A phenylalanine on a loop, next to a helix bearing both leucine and acidic side chains, marks this site on the phage XkdN-like family protein. The site also takes in an exposed strand, along which a 63-residue minibinder lays a strand of its own. All structures and all gains or losses in binding here come from computation, and none is confirmed by measurement.

Target sequence, possibly a single domain: MSEKIKDEEILNMTEEDIINRLMEPDEVPEATYFIERLGVPVTLKGLSEKEINKIKRQCTYTRKERGKRIKELDDEEFNAALIEAATVSPNWNNSKLLDALKASDGKQVIRKKFLAGETSAMGDKVLELSGFDNELEEIEDIKN

Starting binder: MPPMSPELEEVYRDFMRSGLARARAAGLDPERRARRYYRLFVALFYLDARDDPGTVWRFRPSR

Backbone model:
Amino acid sequence: MSEKIKDEEILNMTEEDIINRLMEPDEVPEATYFIERLGVPVTLKGLSEKEINKIKRQCTYTRKERGKRIKELDDEEFNAALIEAATVSPNWNNSKLLDALKASDGKQVIRKKFLAGETSAMGDKVLELSGFDNELEEIEDIKN
Amino acid sequence: MPPMSPELEEVYRDFMRSGLARARAAGLDPERRARRYYRLFVALFYLDARDDPGTVWRFRPSR
């Protein structure tokens, strides 16, 4: 979408034009991946900074050591929670699925059902969809 | 790289190693993958450590 807009058109946008664009409903990036071993599709979406910070807090353990507050992030739990939060389909918290796998929540379903390489790949794709690879483009006529 | 405490530097090293190992399994673009995990490190650890110097961060890598 943005690749169809010329630099001159961008520089000429009024505040009203910008506000109108920002007021439009937006869709976060979404993509569907096929898990060959299991024969199922998984649809992932990007996450906002607020969502990722919430997940970080959920996966962070706080304790005191020698009068200092220690906060520890568990990467395995964080990655599973990231995938759970980013999954549009399927619902990892489906009650039949939880019962069948004897899982307490969708994070545990993910850890039990997928191989380590599969969860690594899914977590990596969530970050990509969340824009962590993106670069801001400077409009060229300002640079010189 | 911004200046960091020795404790936060240890988190950075472990976090980046874990993320880059994941990225190596997934693709052929190491610079883009390094940028991805560097930005995540800043969002997860660096900004919080800067804003709350009384807290020491740790990172427990996946197995």

The phenylalanine is the target's F132. The binder's second helix lies against it, and the binder's strand pairs with target residues 69 to 73. Replacements are always in the binder, and the residues they touch are the target's. The starting design serves as the current lead until a variant beats it.

Trial 1 combines R33W, Y37F and R60E. In the second helix, R33 forms a salt bridge and Y37 a hydrogen bond with target D124, while R60, just past the strand, bridges to D74 and bonds to the backbone of L73 and D75. The modelled interaction gets much weaker. W33 merely rests on D124, F37 has no steady partner, and E60 only grazes E72. Trading positive charge for negative beside these acids is a likely cause.

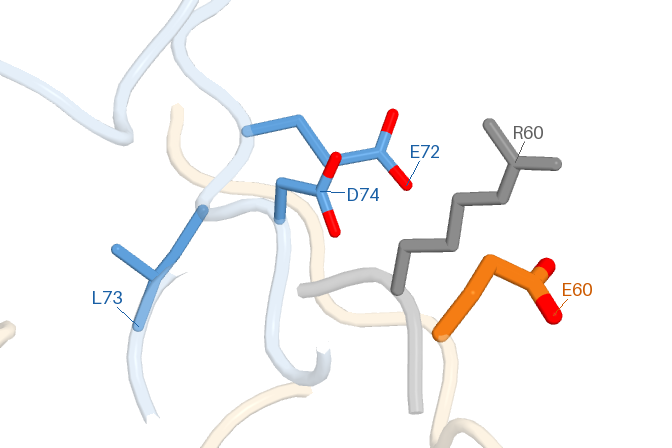
R60E near target E72, L73 and D74, with the old side chain gray, the new one orange and target residues blue. Here and below, any dashes link polar atoms that lie close in one sampled model; the text goes by what most predictions agree on, which may be fewer bonds.

Trial 2 makes R22N, R36E and F59H. R22, in the first helix, pairs with target D75; R36, in the second, with D124, E128 and D133; and F59, in the strand, lies on L73 and D75. By the model, this variant is far less likely to bind. No reliable pose emerges, so its contacts are unknown, but a glutamate amid those acids would probably be repelled.

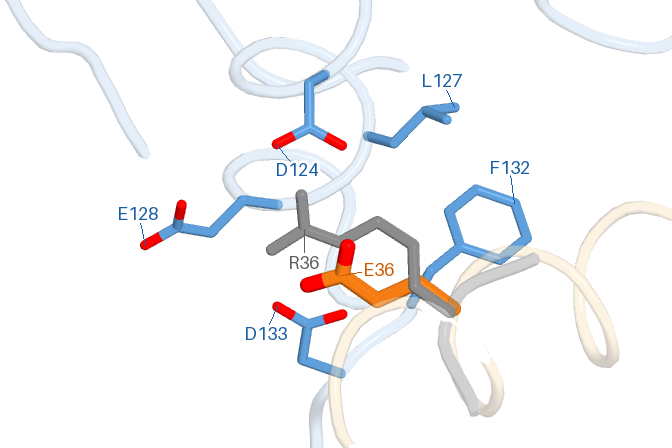
R36E, laid onto the earlier design's pose, with target D124, L127, E128, F132 and D133.

Trial 3 pairs Y37F with V56A. Y37 bonds to target D124 and touches L127, while the strand's V56 touches I70 and makes backbone bonds to R69 and K71. Predicted affinity is about the same, and the current lead stays. F37 keeps L127, and A56 retains the strand pairing while touching K68. The tyrosine hydroxyl seems dispensable, and the pairing does not appear to need valine.

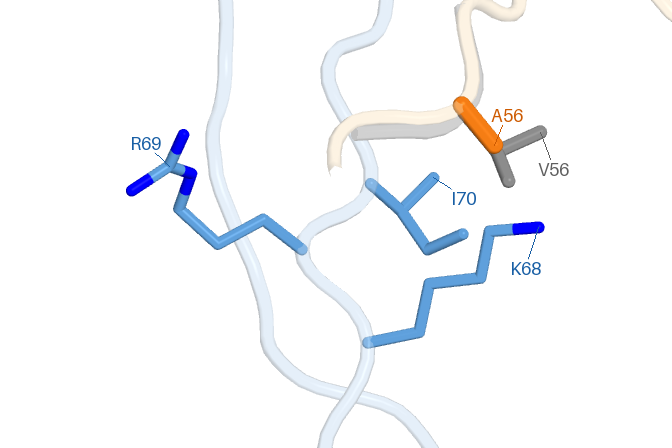
V56A beside target K68, R69 and I70.

Trial 4 brings Y37N and S62H. Y37 sits on target D124 and L127, and S62, in the tail, hydrogen-bonds to D75 and the E76 backbone. The result is far inferior by the score. N37 loses steady contact, and H62 rests on E76 without the serine's bonds. Since phenylalanine is tolerated at 37, the ring may matter there, though the tail could share the blame.

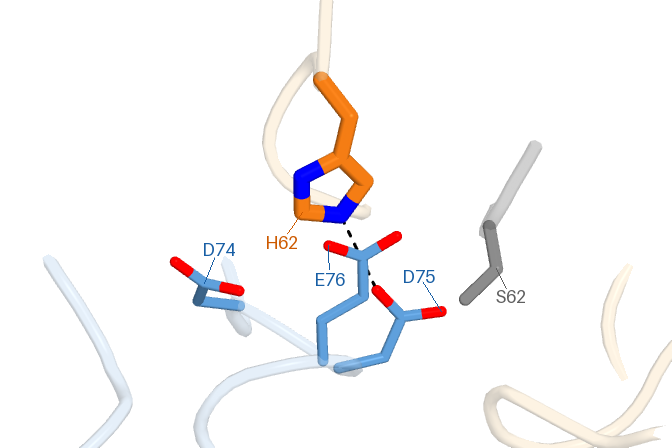
S62H with target D74, D75 and E76, the old binder laid onto the new pose.

Trial 5 introduces R22H and R32H. R22 bridges to target D75 and touches N79 and S120, and R32, in the second helix, bridges to D133. Predicted affinity is higher, and this variant becomes the current lead. H22 lies against D75 and E76, while H32 only brushes D124. The binder's R33 now reaches D75 and S120, and its L28 meets S120, so the gain may come from the helices settling differently.

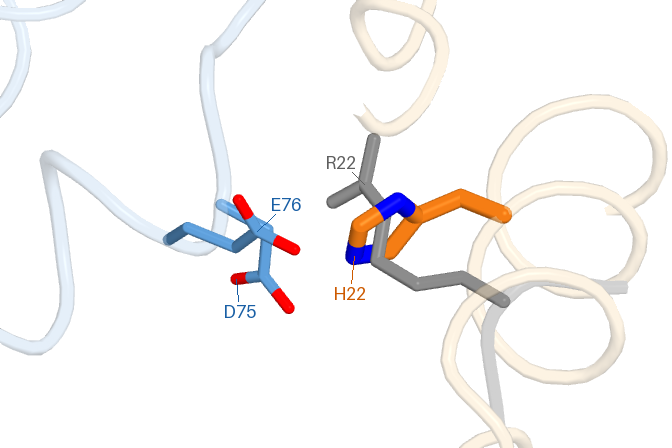
R22H with target D75 and E76, the old binder laid onto the new pose.

Trial 6 adds P2L, R33Q and W57Y. P2, near the N-terminus, has no steady partner; R33 bridges to target D75 and D124 and bonds to S120; and the strand's W57 lies on K71. The modelled interaction gets stronger, and all three replacements pass into the current lead. L2 stays clear of the target, Y57 keeps K71, and Q33 keeps S120. The binder's R36 takes over D75 and bonds to N79, giving up its bridge to D124, while H22 bonds to E76. A neutral residue at 33 may free R36 to move, but no replacement can be credited alone.

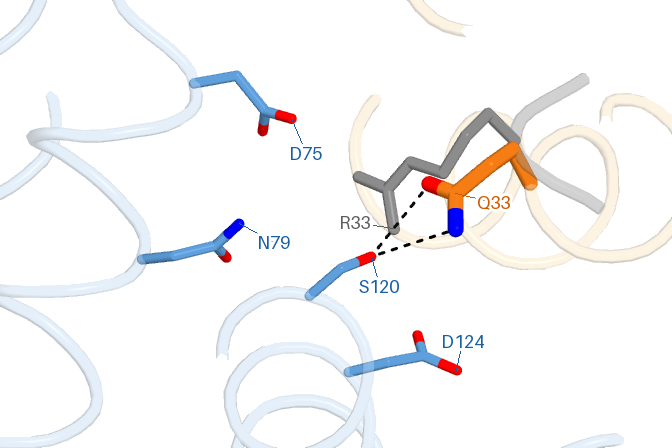
R33Q among target D75, N79, S120 and D124.

Trial 7 tests H22Y and L44E. H22 touches target D75 and bonds to E76, and L44, late in the second helix, nestles against K56, L73 and F78. Predicted affinity is lower. Y22 loses the E76 bond, and E44 turns toward I52 and N53, close to the like-charged E49. Pulling a hydrophobic side chain off L73 and F78 probably costs more than the new hydrogen bond to N53 returns.

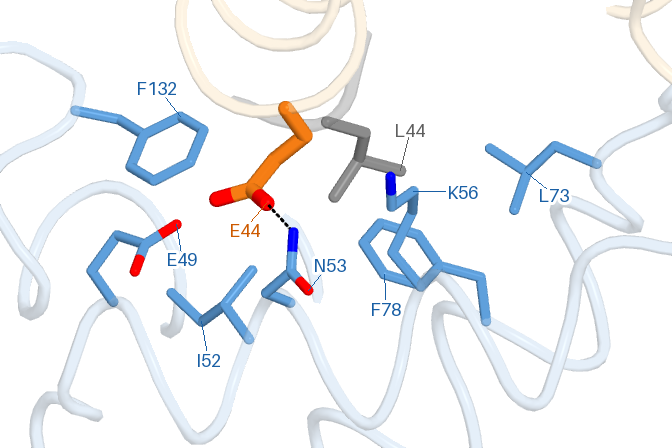
L44E with target E49, I52, N53, K56, L73 and F78.

Trial 8 changes the second helix with R39M, V42I and D48N. R39 stretches across target L127, E128 and F132, bridging to D124 and bonding to the F132 backbone. V42 grazes F132, and D48 bridges to K56. The variant is much less likely to bind, by the model. M39 and N48 keep only faint contact, and I42 has no steady partner. Losing charge pairs at separate points along the helix plausibly explains the drop.

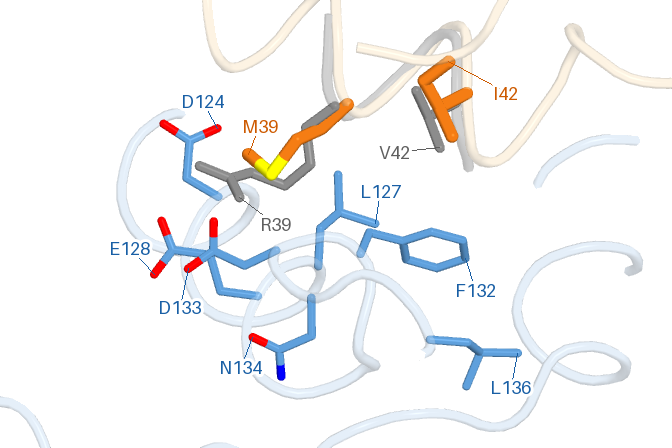
R39M and V42I near target D124, L127, E128 and F132.

Trial 9 carries L20I, G54N and F59M. L20, in the first helix, has no steady target contact; G54, in the loop before the strand, skims K68 and R69; and F59 rests on D75. By the score, the variant is markedly inferior. I20 remains free, N54 skims R69, and M59 touches L73 and D75. These contacts do not explain the loss.

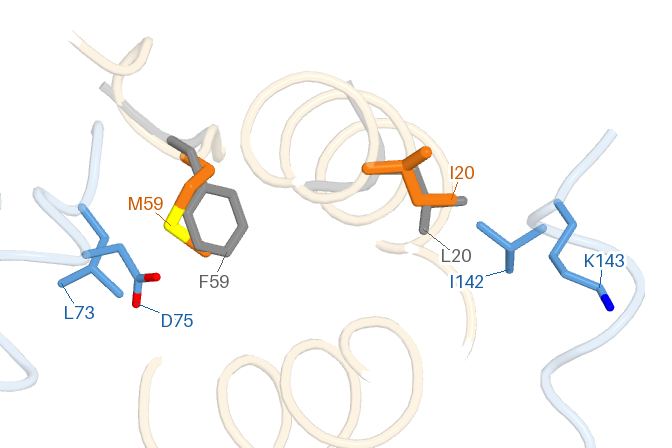
F59M and L20I with target L73, D75, I142 and K143.

Trial 10 joins M16V and A43W. M16, in the first helix, makes no lasting target contact, whereas A43, in the second, sits against F132. The modelled interaction gets far weaker. V16 is likewise free and W43 still touches F132, but the binder's R39 loses D124. The bulky indole may crowd that arginine out of position.

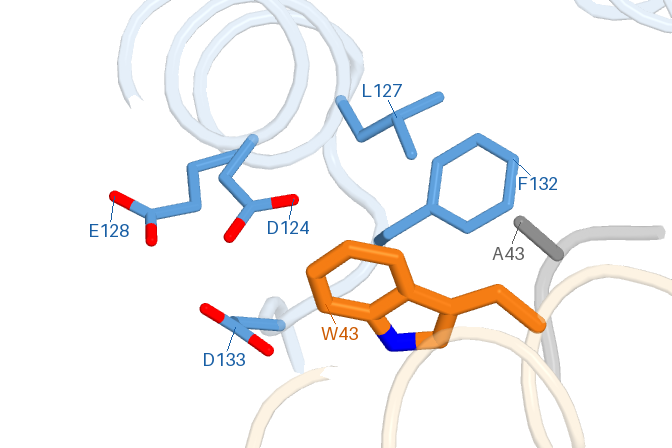
A43W with target D124, L127, E128, F132 and D133.

Trial 11 applies E31D, R39L and L44Q to the second helix. E31 has no regular partner, R39 spans target D124 to F132, and L44 covers K56, L73 and F78. Predicted affinity is much lower. D31 stays free, L39 touches only D133, and Q44 swings toward I52 and N53, as glutamate does. The polarities seem mismatched, with leucine beside an acid and an amide in place of hydrophobic packing.

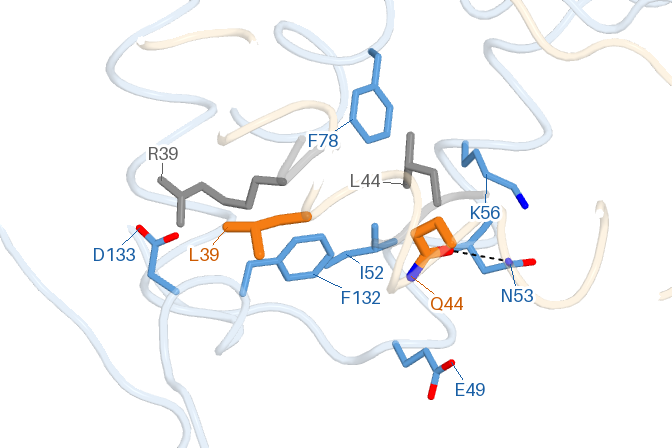
L44Q and R39L with target I52, N53, K56, F78, F132 and D133.

Trial 12 makes T55E and F59Y. T55, just before the strand, leans on target R69 and K71, and F59 on D75. The model rates this variant far less likely to bind. E55 does form salt bridges with R69 and K71, and Y59 touches L73 and D75, but the binder's H22 and R36 lose their bonds to E76 and S120. Exposed charge pairs may be worth too little to offset that disturbance.

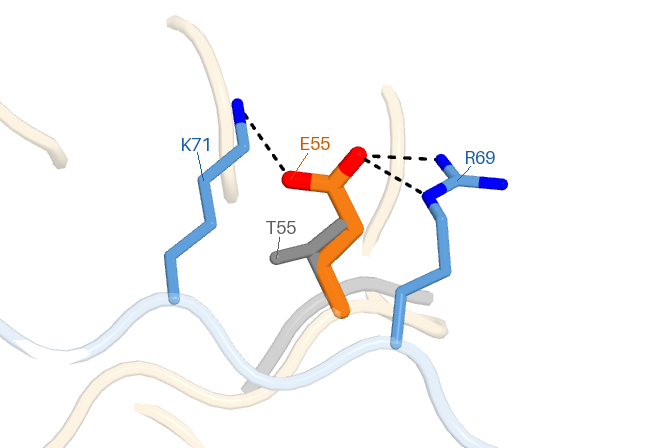
T55E beside target R69 and K71.

Trial 13 combines V42N, V56I and R60I. V42 brushes target F132, V56 touches K68 while pairing with the target strand, and R60 bridges to D74. The modelled interaction gets weaker. N42 loses contact, I56 adds I70, and I60 lies across Y61, E72, L73 and D74. The backbone pairing survives, so the missing bridge to D74 is a reasonable suspect.

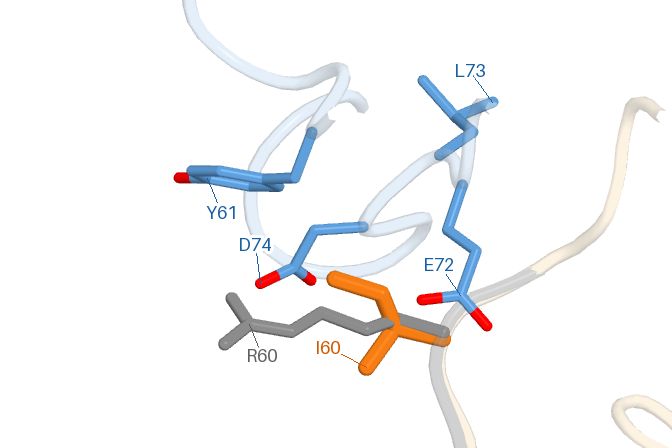
R60I with target Y61, E72, L73 and D74.

Trial 14 alters the loops with G54H and S62K. G54 lightly touches target K68 and R69, and S62 now only skims E76. By the score, the variant is level with the current lead, which is kept. H54 grazes R69 and K62 has no steady partner, suggesting that both positions are peripheral in this pose.

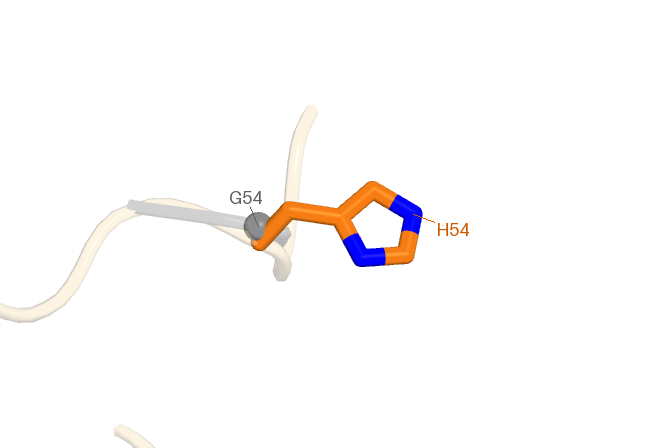
G54H, with no target residue close enough to be drawn.

Trial 15 brings L20K, R35K and L40F. Neither L20 nor R35 holds a steady target contact, while L40, in the middle of the second helix, fits against F78 and L127. Predicted affinity is far lower. The lysines stay free and F40 adds L73, but the binder's R39 packs less on D124 and H22 shifts its bond from E76 to D75. The ring may be too large, or K20 may unsettle the binder's own fold.

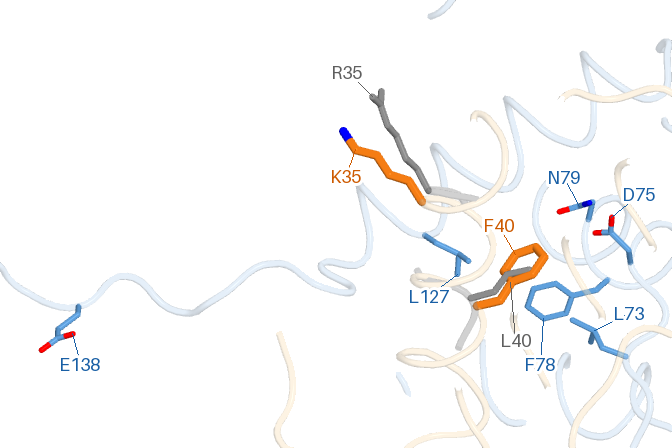
L40F and R35K with target L73, F78, L127 and E138.

Trial 16 sets R39P, L40Y and A43D in the second helix. R39 grips target D124 and F132, L40 meets F78 and L127, and A43 abuts F132. The variant proves greatly inferior by the score. P39 hardly reaches F132, Y40 adds L73, and D43 puts a charge against the F132 ring. Besides removing the arginine's bonds, proline probably distorts the helix.

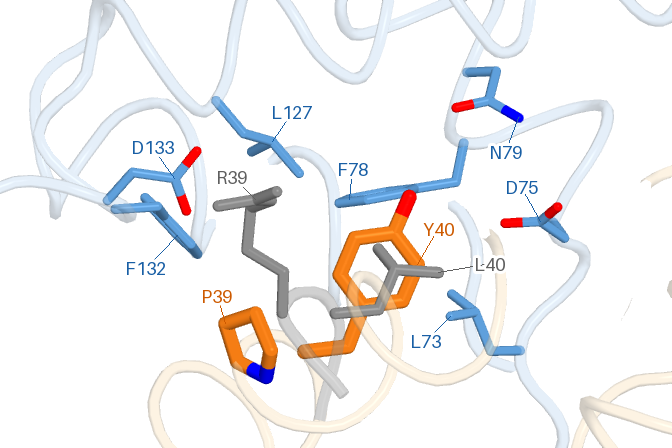
R39P and L40Y with target L73, F78, L127 and F132.

Trial 17 places M16D and L20W in the first helix, where neither old residue steadily touches the target. By the model, the variant is less likely to bind. D16 and W20 make no steady contact either, so the interface offers no clear explanation. A change in the binder's internal packing is one possibility.

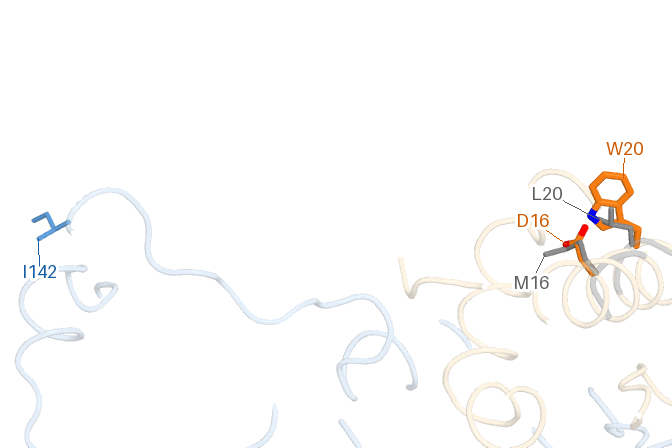
M16D and L20W, with target I142.

Trial 18 pairs L28E with R39Q. L28, in the loop between the helices, rests on target A116, and R39 lies along D124, L127, E128 and F132. The modelled interaction weakens sharply. E28 leaves A116, Q39 only brushes D133, and the binder's Q33 loses its bond to S120. Glutamine probably lacks the reach and charge that suit arginine to this spot.

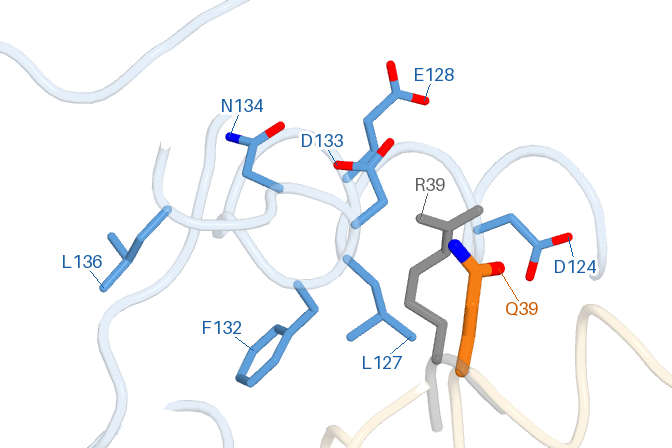
R39Q with target D124, L127, E128, F132 and D133.

The best design overall is that of trial 6, carrying P2L, R22H, R32H, R33Q and W57Y. It has a confidently modelled interface and higher predicted affinity than the start.

Final binder: MLPMSPELEEVYRDFMRSGLAHARAAGLDPEHQARRYYRLFVALFYLDARDDPGTVYRFRPSR

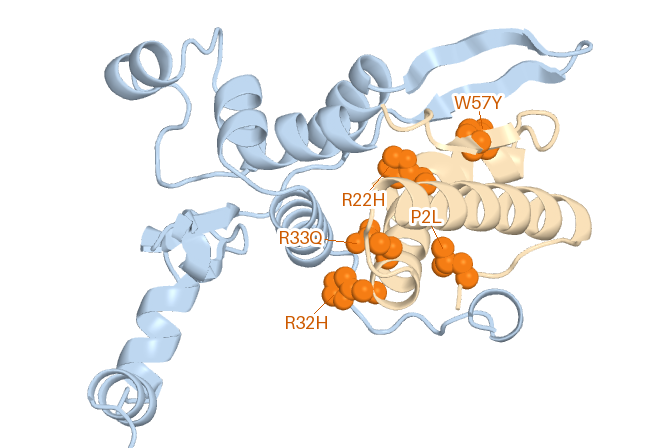
The final complex, with the target pale blue, the binder pale orange and the side chains that differ from the start as orange spheres.

The predictions favor a helix that brings arginines to the target's acids and modest hydrophobic side chains to L73, F78, L127 and F132. Every trial changes several residues, so each preference is an inference. Binder R39 has the most consistent support: it spans D124 to F132, and every variant replacing it fares much worse. R36 serves target D75, N79 and S120, while binder D48 pairs with K56. More positive charge is not always favored, since the best design has H22, H32 and Q33 in place of arginines.

For packing, the model prefers leucine at binder positions 40 and 44 and alanine at 43. The strand should keep its backbone bonds to target R69, K71 and L73, with phenylalanine at 59 and arginine at 60 facing D75 and D74. Positions 54, 56 and 62 allow some variation. The predictions argue against acids at 36 or 60, aromatic rings at 40 or 43, polar residues at 44 and proline within the helix. They also advise caution at 16 and 20, which may matter even without steady contact with the target.